A small binder has to pay for every water molecule it strips from a protein surface, either by burying nonpolar groups snugly or by giving polar ones a new partner. Here that problem was posed by a DsrE/DsrF-like family protein from Verrucomicrobiota, and the candidate was a 64-residue minibinder.

Target sequence: MTLKHILLPLFALTLTAAEPEVIPIQVRENLRIVYQVTDDAQHEGVNKGLFYARKLINTYQKQGIDPGQVHLHLVYHGTGIAAVVNDEARKRLGVGAANPNGGILAELVRRGVQVELCENTMQQKGVKPTELMPGVKLVVGAFPRLIDLQLQGFAYIKFE

Starting binder: MKFILESDIDGKYSEEEQEAILKSVEENLDNQKYYDTDEEDVYAGEYNGSPFFVFFPKKEREEQ

This is the structural model for those sequences.
Amino acid sequence: MTLKHILLPLFALTLTAAEPEVIPIQVRENLRIVYQVTDDAQHEGVNKGLFYARKLINTYQKQGIDPGQVHLHLVYHGTGIAAVVNDEARKRLGVGAANPNGGILAELVRRGVQVELCENTMQQKGVKPTELMPGVKLVVGAFPRLIDLQLQGFAYIKFE
Amino acid sequence: MKFILESDIDGKYSEEEQEAILKSVEENLDNQKYYDTDEEDVYAGEYNGSPFFVFFPKKEREEQ
Repeated sequence: MTLKHILLPLFALTLTAAEPEVIPIQVRENLRIVYQVTDDAQHEGVNKGLFYARKLINTYQKQGIDPGQVHLHLVYHGTGIAAVVNDEARKRLGVGAANPNGGILAELVRRGVQVELCENTMQQKGVKPTELMPGVKLVVGAFPRLIDLQLQGFAYIKFE
Repeated sequence: MKFILESDIDGKYSEEEQEAILKSVEENLDNQKYYDTDEEDVYAGEYNGSPFFVFFPKKEREEQ
């Protein structure tokens, strides 16, 4: 009996630790998304809804998705109104002297994001239409608008 | 000089009104709220009670 016949290296069993599979973005056309933004919570110095709206669009662009396929709406209501009104209205609402969102809002509006404010919230907070940041559109009501968009097939994410 | 009014998409302003807004912004830069974005200089103001953005591309322009 000769033991020399089985010297195949067992060290070929050095298994690499496989990274978890990354599931790619699978829906790449007619991407319809609505964000409900209920407050003026901030991330990195801007409204959280605006921050993550830009991040979403940038992620899609980095993945090679045509910007014309992305249909993003932000629906502001509640204390979220403070994110989309001018400095005078913010001061009167007691939130702060300056709206920090002007630059990111301008960028997103320029990139086709629909920034919408509940008209009832505007009236209840005593904000005038002239005090909205540029590009902000009024909707009859936040809940009817969110329902309308979701019935049209928009995916929904809530920010609070 | 090129500019973009965000309301051009909605057809809110005529070409003449757009030129008047642009001239007003250019003549009164210190009176306009300014936002520095990566690609554009952005000015915000009011025209006939309506707020507006005006976008100026930042790409280098040879003055001379």

All structures and outcomes were computed rather than measured, so a change in binding means a change in how a predictive model judged that variant's interface. Each mutant was built on the running best and compared with it. At first that was the starting design, which the model could not place on the target with confidence.

The first mutant, E6D+E40D+V42P+F55I, altered three of the binder's strands at residues with no established contacts. It ranked worse and still had no reliable pose. Proline disrupts a strand's backbone hydrogen bonding, but its effect could not be separated from the others.

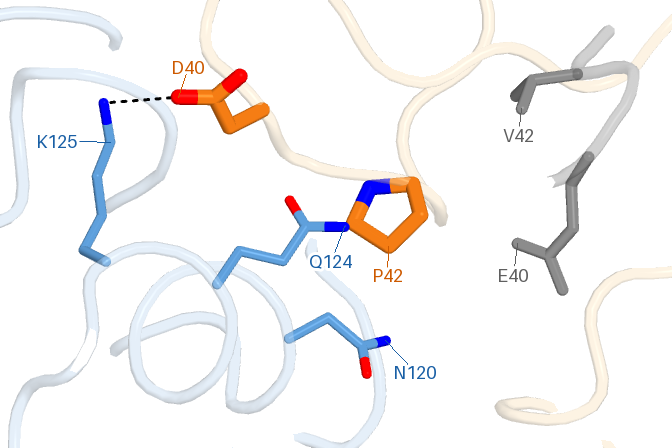
E40D and V42P near target N120, Q124 and K125, with the old binder laid onto the new pose, old side chains gray, new ones orange and target residues blue. These views use one predicted model apiece and draw its polar contacts as dashes; only those that persist from model to model count as bonds in the text.

I4V+A44K+F52Y+F53W also changed strand residues without known partners. The combination was predicted to weaken binding. Its placement remained uncertain, leaving no contacts to explain the result.

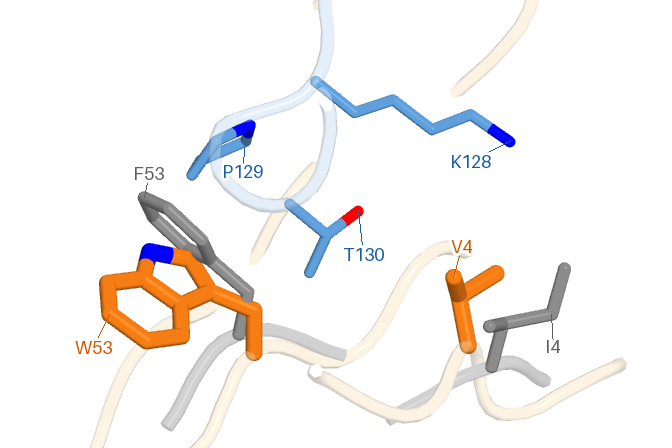
F53W and I4V near target K128, P129 and T130, with the old binder superposed on the new pose.

V42E put a carboxylate in the binder's third strand, where the valine had no defined contact. The result was a predicted loss, again without a settled pose. Valine's branched side chain suits a strand, and giving it up may have cost something.

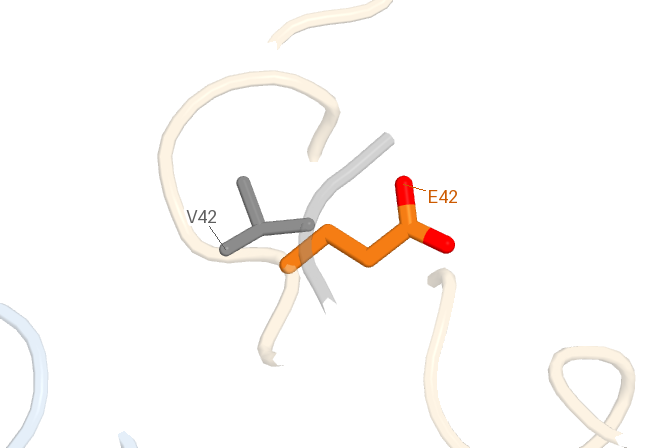
V42E with the old binder laid onto the new pose and no target residue close enough to draw.

E6N shortened and neutralized a first-strand glutamate that had no assigned partner. The ranking was essentially unchanged, the docking stayed doubtful, and the substitution was not kept.

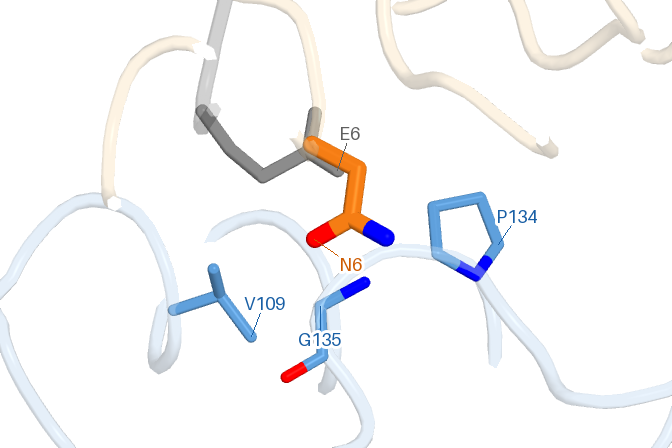
E6N with target V109, P134 and G135.

F55V removed an aromatic ring from the fourth strand, where no contact could yet be assigned. The modelled interface deteriorated. Less nonpolar surface was available to bury, although without a credible pose that explanation was a guess.

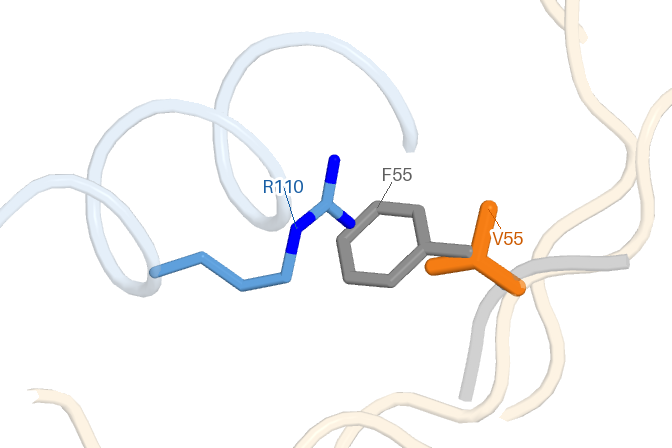
F55V and target R110, with the old binder overlaid on the new pose.

V42R tried a positive charge in place of the same unpartnered valine. It ranked worse, and the binder again found no dependable position. Neither charge had helped here, perhaps because a long polar side chain was a poor replacement for valine.

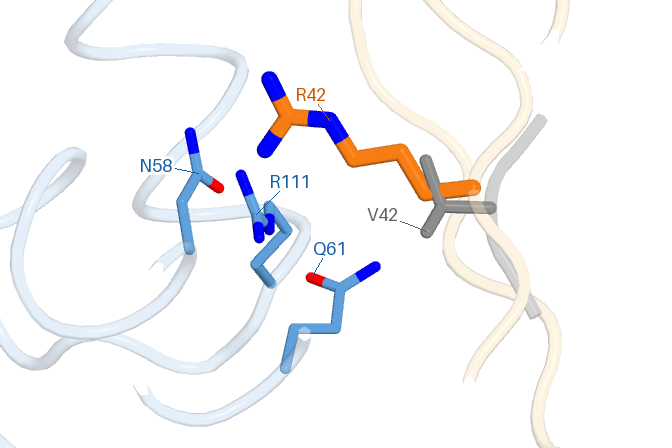
V42R near target N58, Q61 and R111, with the old binder laid onto the new pose.

D8S replaced a loop aspartate, likewise without a known contact, with a small neutral residue. This was predicted to strengthen binding, and it became the running best. The binder now had a defined pose, with S8 brushing target P129, L132, M133 and P134. A carboxylate would be costly to dehydrate beside that largely nonpolar stretch, so removing it plausibly let the loop approach.

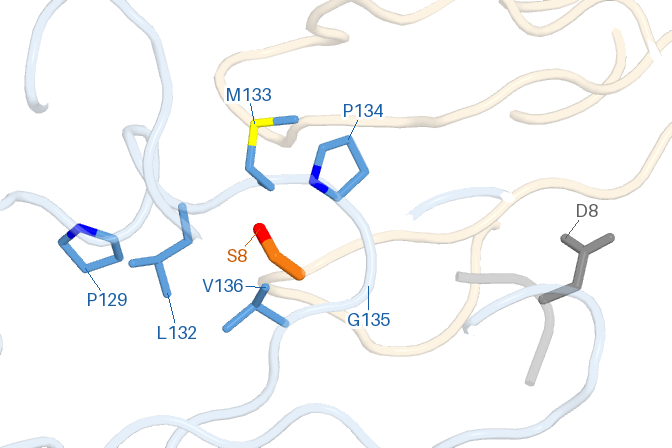
D8S beside target P129 and L132 through V136, with the old binder superposed on the new pose.

E40D shortened a third-strand glutamate that lay against target R110 and formed a salt bridge with it. The predicted gain was large, and the substitution was carried forward. D40 kept both interactions, while binder E6 gained packing on target P134 and G135, and binder P51 on target N86. The shorter, less flexible acid probably drew the sheet into a closer fit. E40D had also been part of the first mutant, where the other substitutions or the lack of a pose may have masked it.

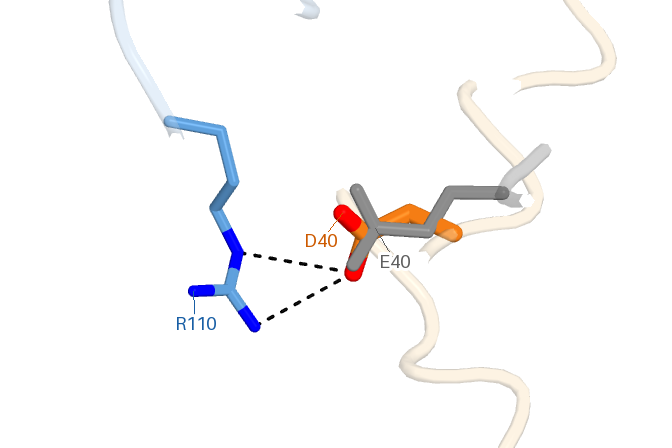
E40D with target R110.

I4D introduced another acid, replacing a first-strand isoleucine that packed against target R110. The mutant ranked worse. D4 did form a salt bridge with the arginine, and binder K33 paired with target D87, but binder E6 left target P134, and hydrogen bonds from binder E46 to target N86 and from binder S50 to the target T130 backbone disappeared. With D40 already serving R110, another carboxylate was apparently worth less than the isoleucine's packing and strand preference.

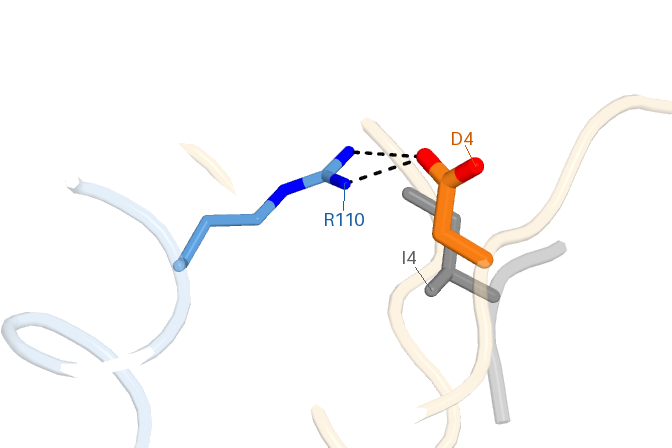
I4D with target R110.

E6M+S7W+S8W+T37S came next. E6 had rested on target V109, P134 and G135, S7 had grazed P134 and G135, S8 had packed on L132, and T37 on E107. The modelled interface deteriorated sharply. M6 retained only V109, W7 found no stable partner, and S37 merely skimmed G103 and E107. W8 reached P129 as well as L132, but the hydrogen bonds from binder E46 and S50 were lost. Two tryptophans may have been too bulky for this loop, though no substitution could be singled out.

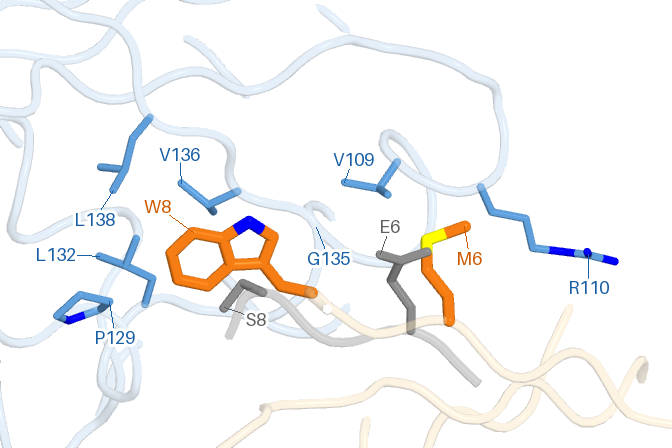
S8W and E6M with target V109, R110, P129, L132, G135, V136 and L138.

S8P+S50K+P51N+F55K changed that loop along with the fourth strand. S8 had lain on target L132, S50 had packed on T130 and hydrogen-bonded to its backbone, P51 had contacted N86, E131, M133 and P134, and F55 had covered A106 and R110. This mutant was expected to reduce affinity greatly. The model could no longer dock it confidently. Much nonpolar packing had been given up at once, and K55 would have put a positive charge beside R110, but the individual costs were unresolved.

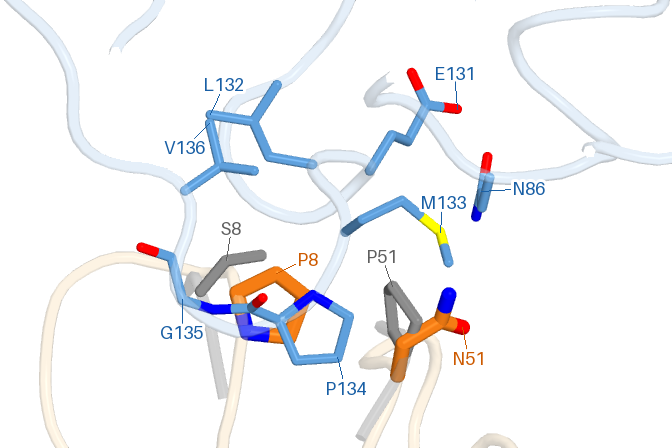
P51N and S8P near target N86 and E131 through V136, with the variant laid onto the earlier design's pose.

F52L trimmed a fourth-strand residue that made only glancing contact with target P134. It ranked worse. L52 touched the proline just as lightly, and the K33 salt bridge to target D87 appeared, but E46 and S50 lost their hydrogen bonds and S50 its packing on target T130. The effect seemed indirect, perhaps a shift in how the sheet sat.

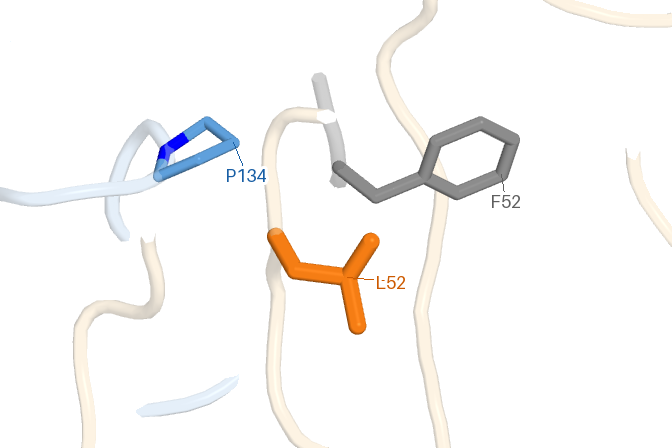
F52L with target P134.

V42M lengthened the valine, which in this pose packed on target A106. Binding was predicted to weaken. M42 still contacted A106, while binder E6 came away from target P134 and G135. A compact, branched side chain probably suited both the strand and the close approach to the helix, in keeping with the earlier results at this position.

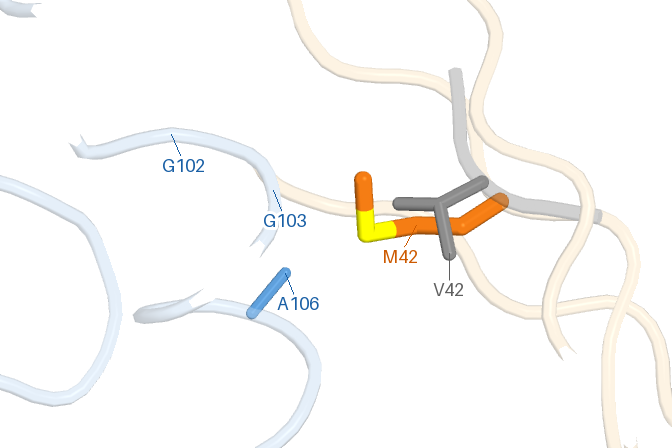
V42M with target G102, G103 and A106.

F53M replaced a ring that spanned G102, L105 and A106 on the target helix and M133 and P134 on the neighbouring loop. A large predicted loss followed. M53 held only A106 and P134, and binder E6 also lost its packing on that loop. Methionine is hydrophobic too, so the likely requirement was shape: a broad, rigid ring could fill the space between helix and loop where a thin chain could not.

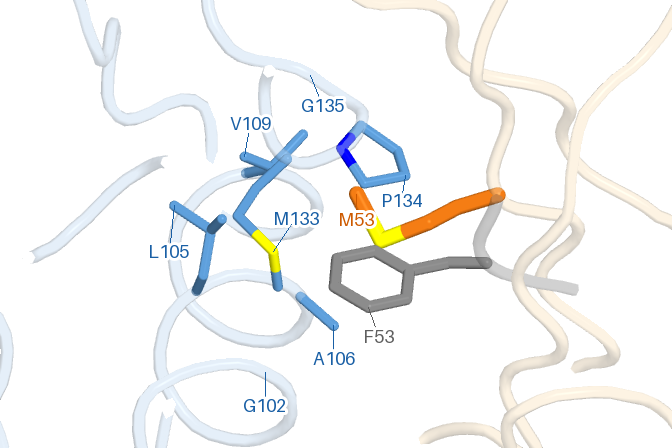
F53M with target G102, L105, A106, V109, M133, P134 and G135.

S50F exchanged the serine that packed on target T130 and hydrogen-bonded to its backbone for an aromatic residue. The modelled interface deteriorated. F50 still lay on T130 but could not make the hydrogen bond, and binder E6 lost its hold on target P134 and G135, as did binder E46 on target N86. Extra nonpolar area apparently did not repay the loss of a small, well-placed hydroxyl.

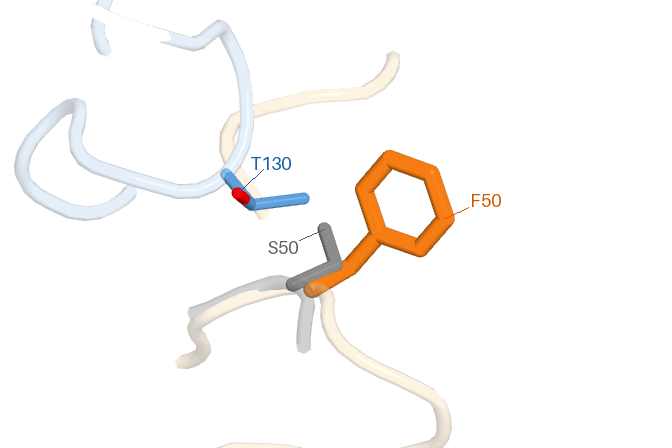
S50F and target T130, with the old binder overlaid on the new pose.

L5I+A20E+A44Q+F52L involved three residues with no persistent target contact, plus F52 at the edge of target P134. It ranked better and became the running best. Q44 now packed on target M133 and P134, while I5 and E20 stayed out of contact and L52 remained marginal. Binder S8 gained a hydrogen bond to the target V136 backbone, and binder D10 and K33 formed salt bridges with target K137 and D87, although E6 left P134 and G135 and E46 lost N86. Glutamine's longer reach was an attractive explanation, but it was never tested alone. F52L had ranked worse by itself, so it was either offset or behaved differently in this company.

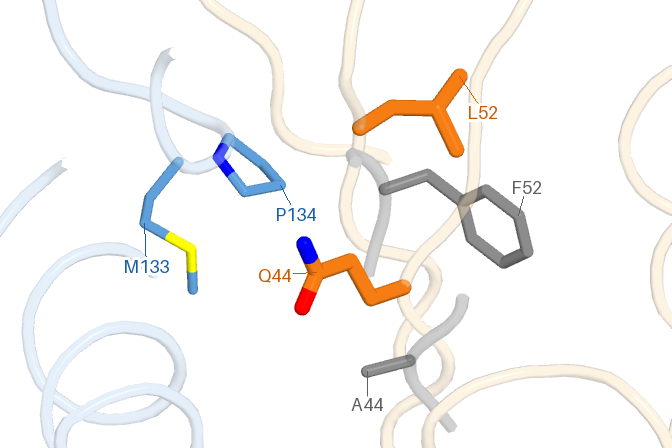
A44Q and F52L with target M133 and P134.

S8I replaced the serine that now hydrogen-bonded to the target V136 backbone with a branched hydrocarbon. It was expected to reduce affinity. I8 made no lasting contact, and binder I4 and E6 slipped off target R110 and V109. Taken with D8S, this suggested that the position suited a small, uncharged hydrogen-bonding residue.

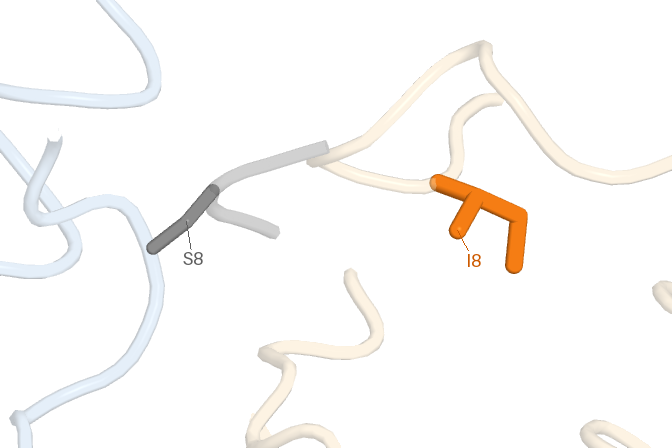
S8I with the old binder laid onto the new pose and no target residue near enough to draw.

The best design overall was therefore L5I+D8S+A20E+E40D+A44Q+F52L, which ranked far better than the start and had a confidently predicted interface.

Final binder: MKFIIESSIDGKYSEEEQEEILKSVEENLDNQKYYDTDEDDVYQGEYNGSPLFVFFPKKEREEQ

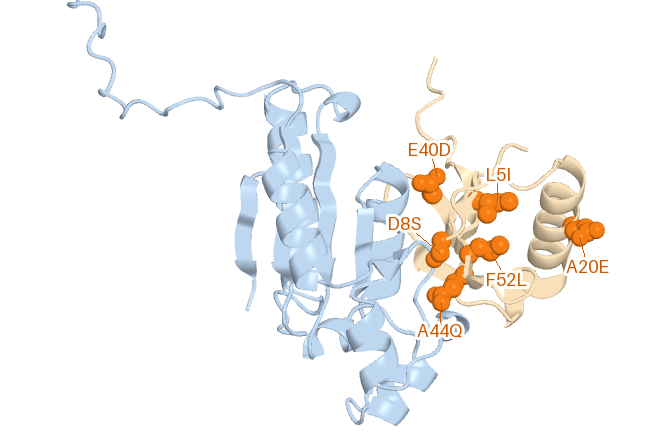
The whole final complex, with the target pale blue, the binder pale orange and side chains that differ from the start as orange spheres.

For this target, the predictions favored a binder sheet laid across the helix running through G102 to R110 and the adjacent loop from L132 to V136. The nonpolar centre preferred phenylalanine at binder position 53, against target L105, A106 and P134, and a compact valine at 42, against A106. Binder Y35, Q44, P51 and F55 extended the packing, though their individual worth at this site was not isolated. Target R110 was best served by a short acid at 40, with I4 and F55 alongside, and the target V136 backbone by serine at 8. Serine was also preferred to phenylalanine at 50.

Salt bridges from binder D10 to target K137 and from binder K33 to target D87 completed the rim, but the latter also appeared in several lower-ranked mutants, so an added ion pair was no assurance of a predicted gain. The predictions argued against an acid at 4 or 8, bulk at 8 or 50, a longer side chain at 42, and above all replacing the ring at 53 with a flexible chain.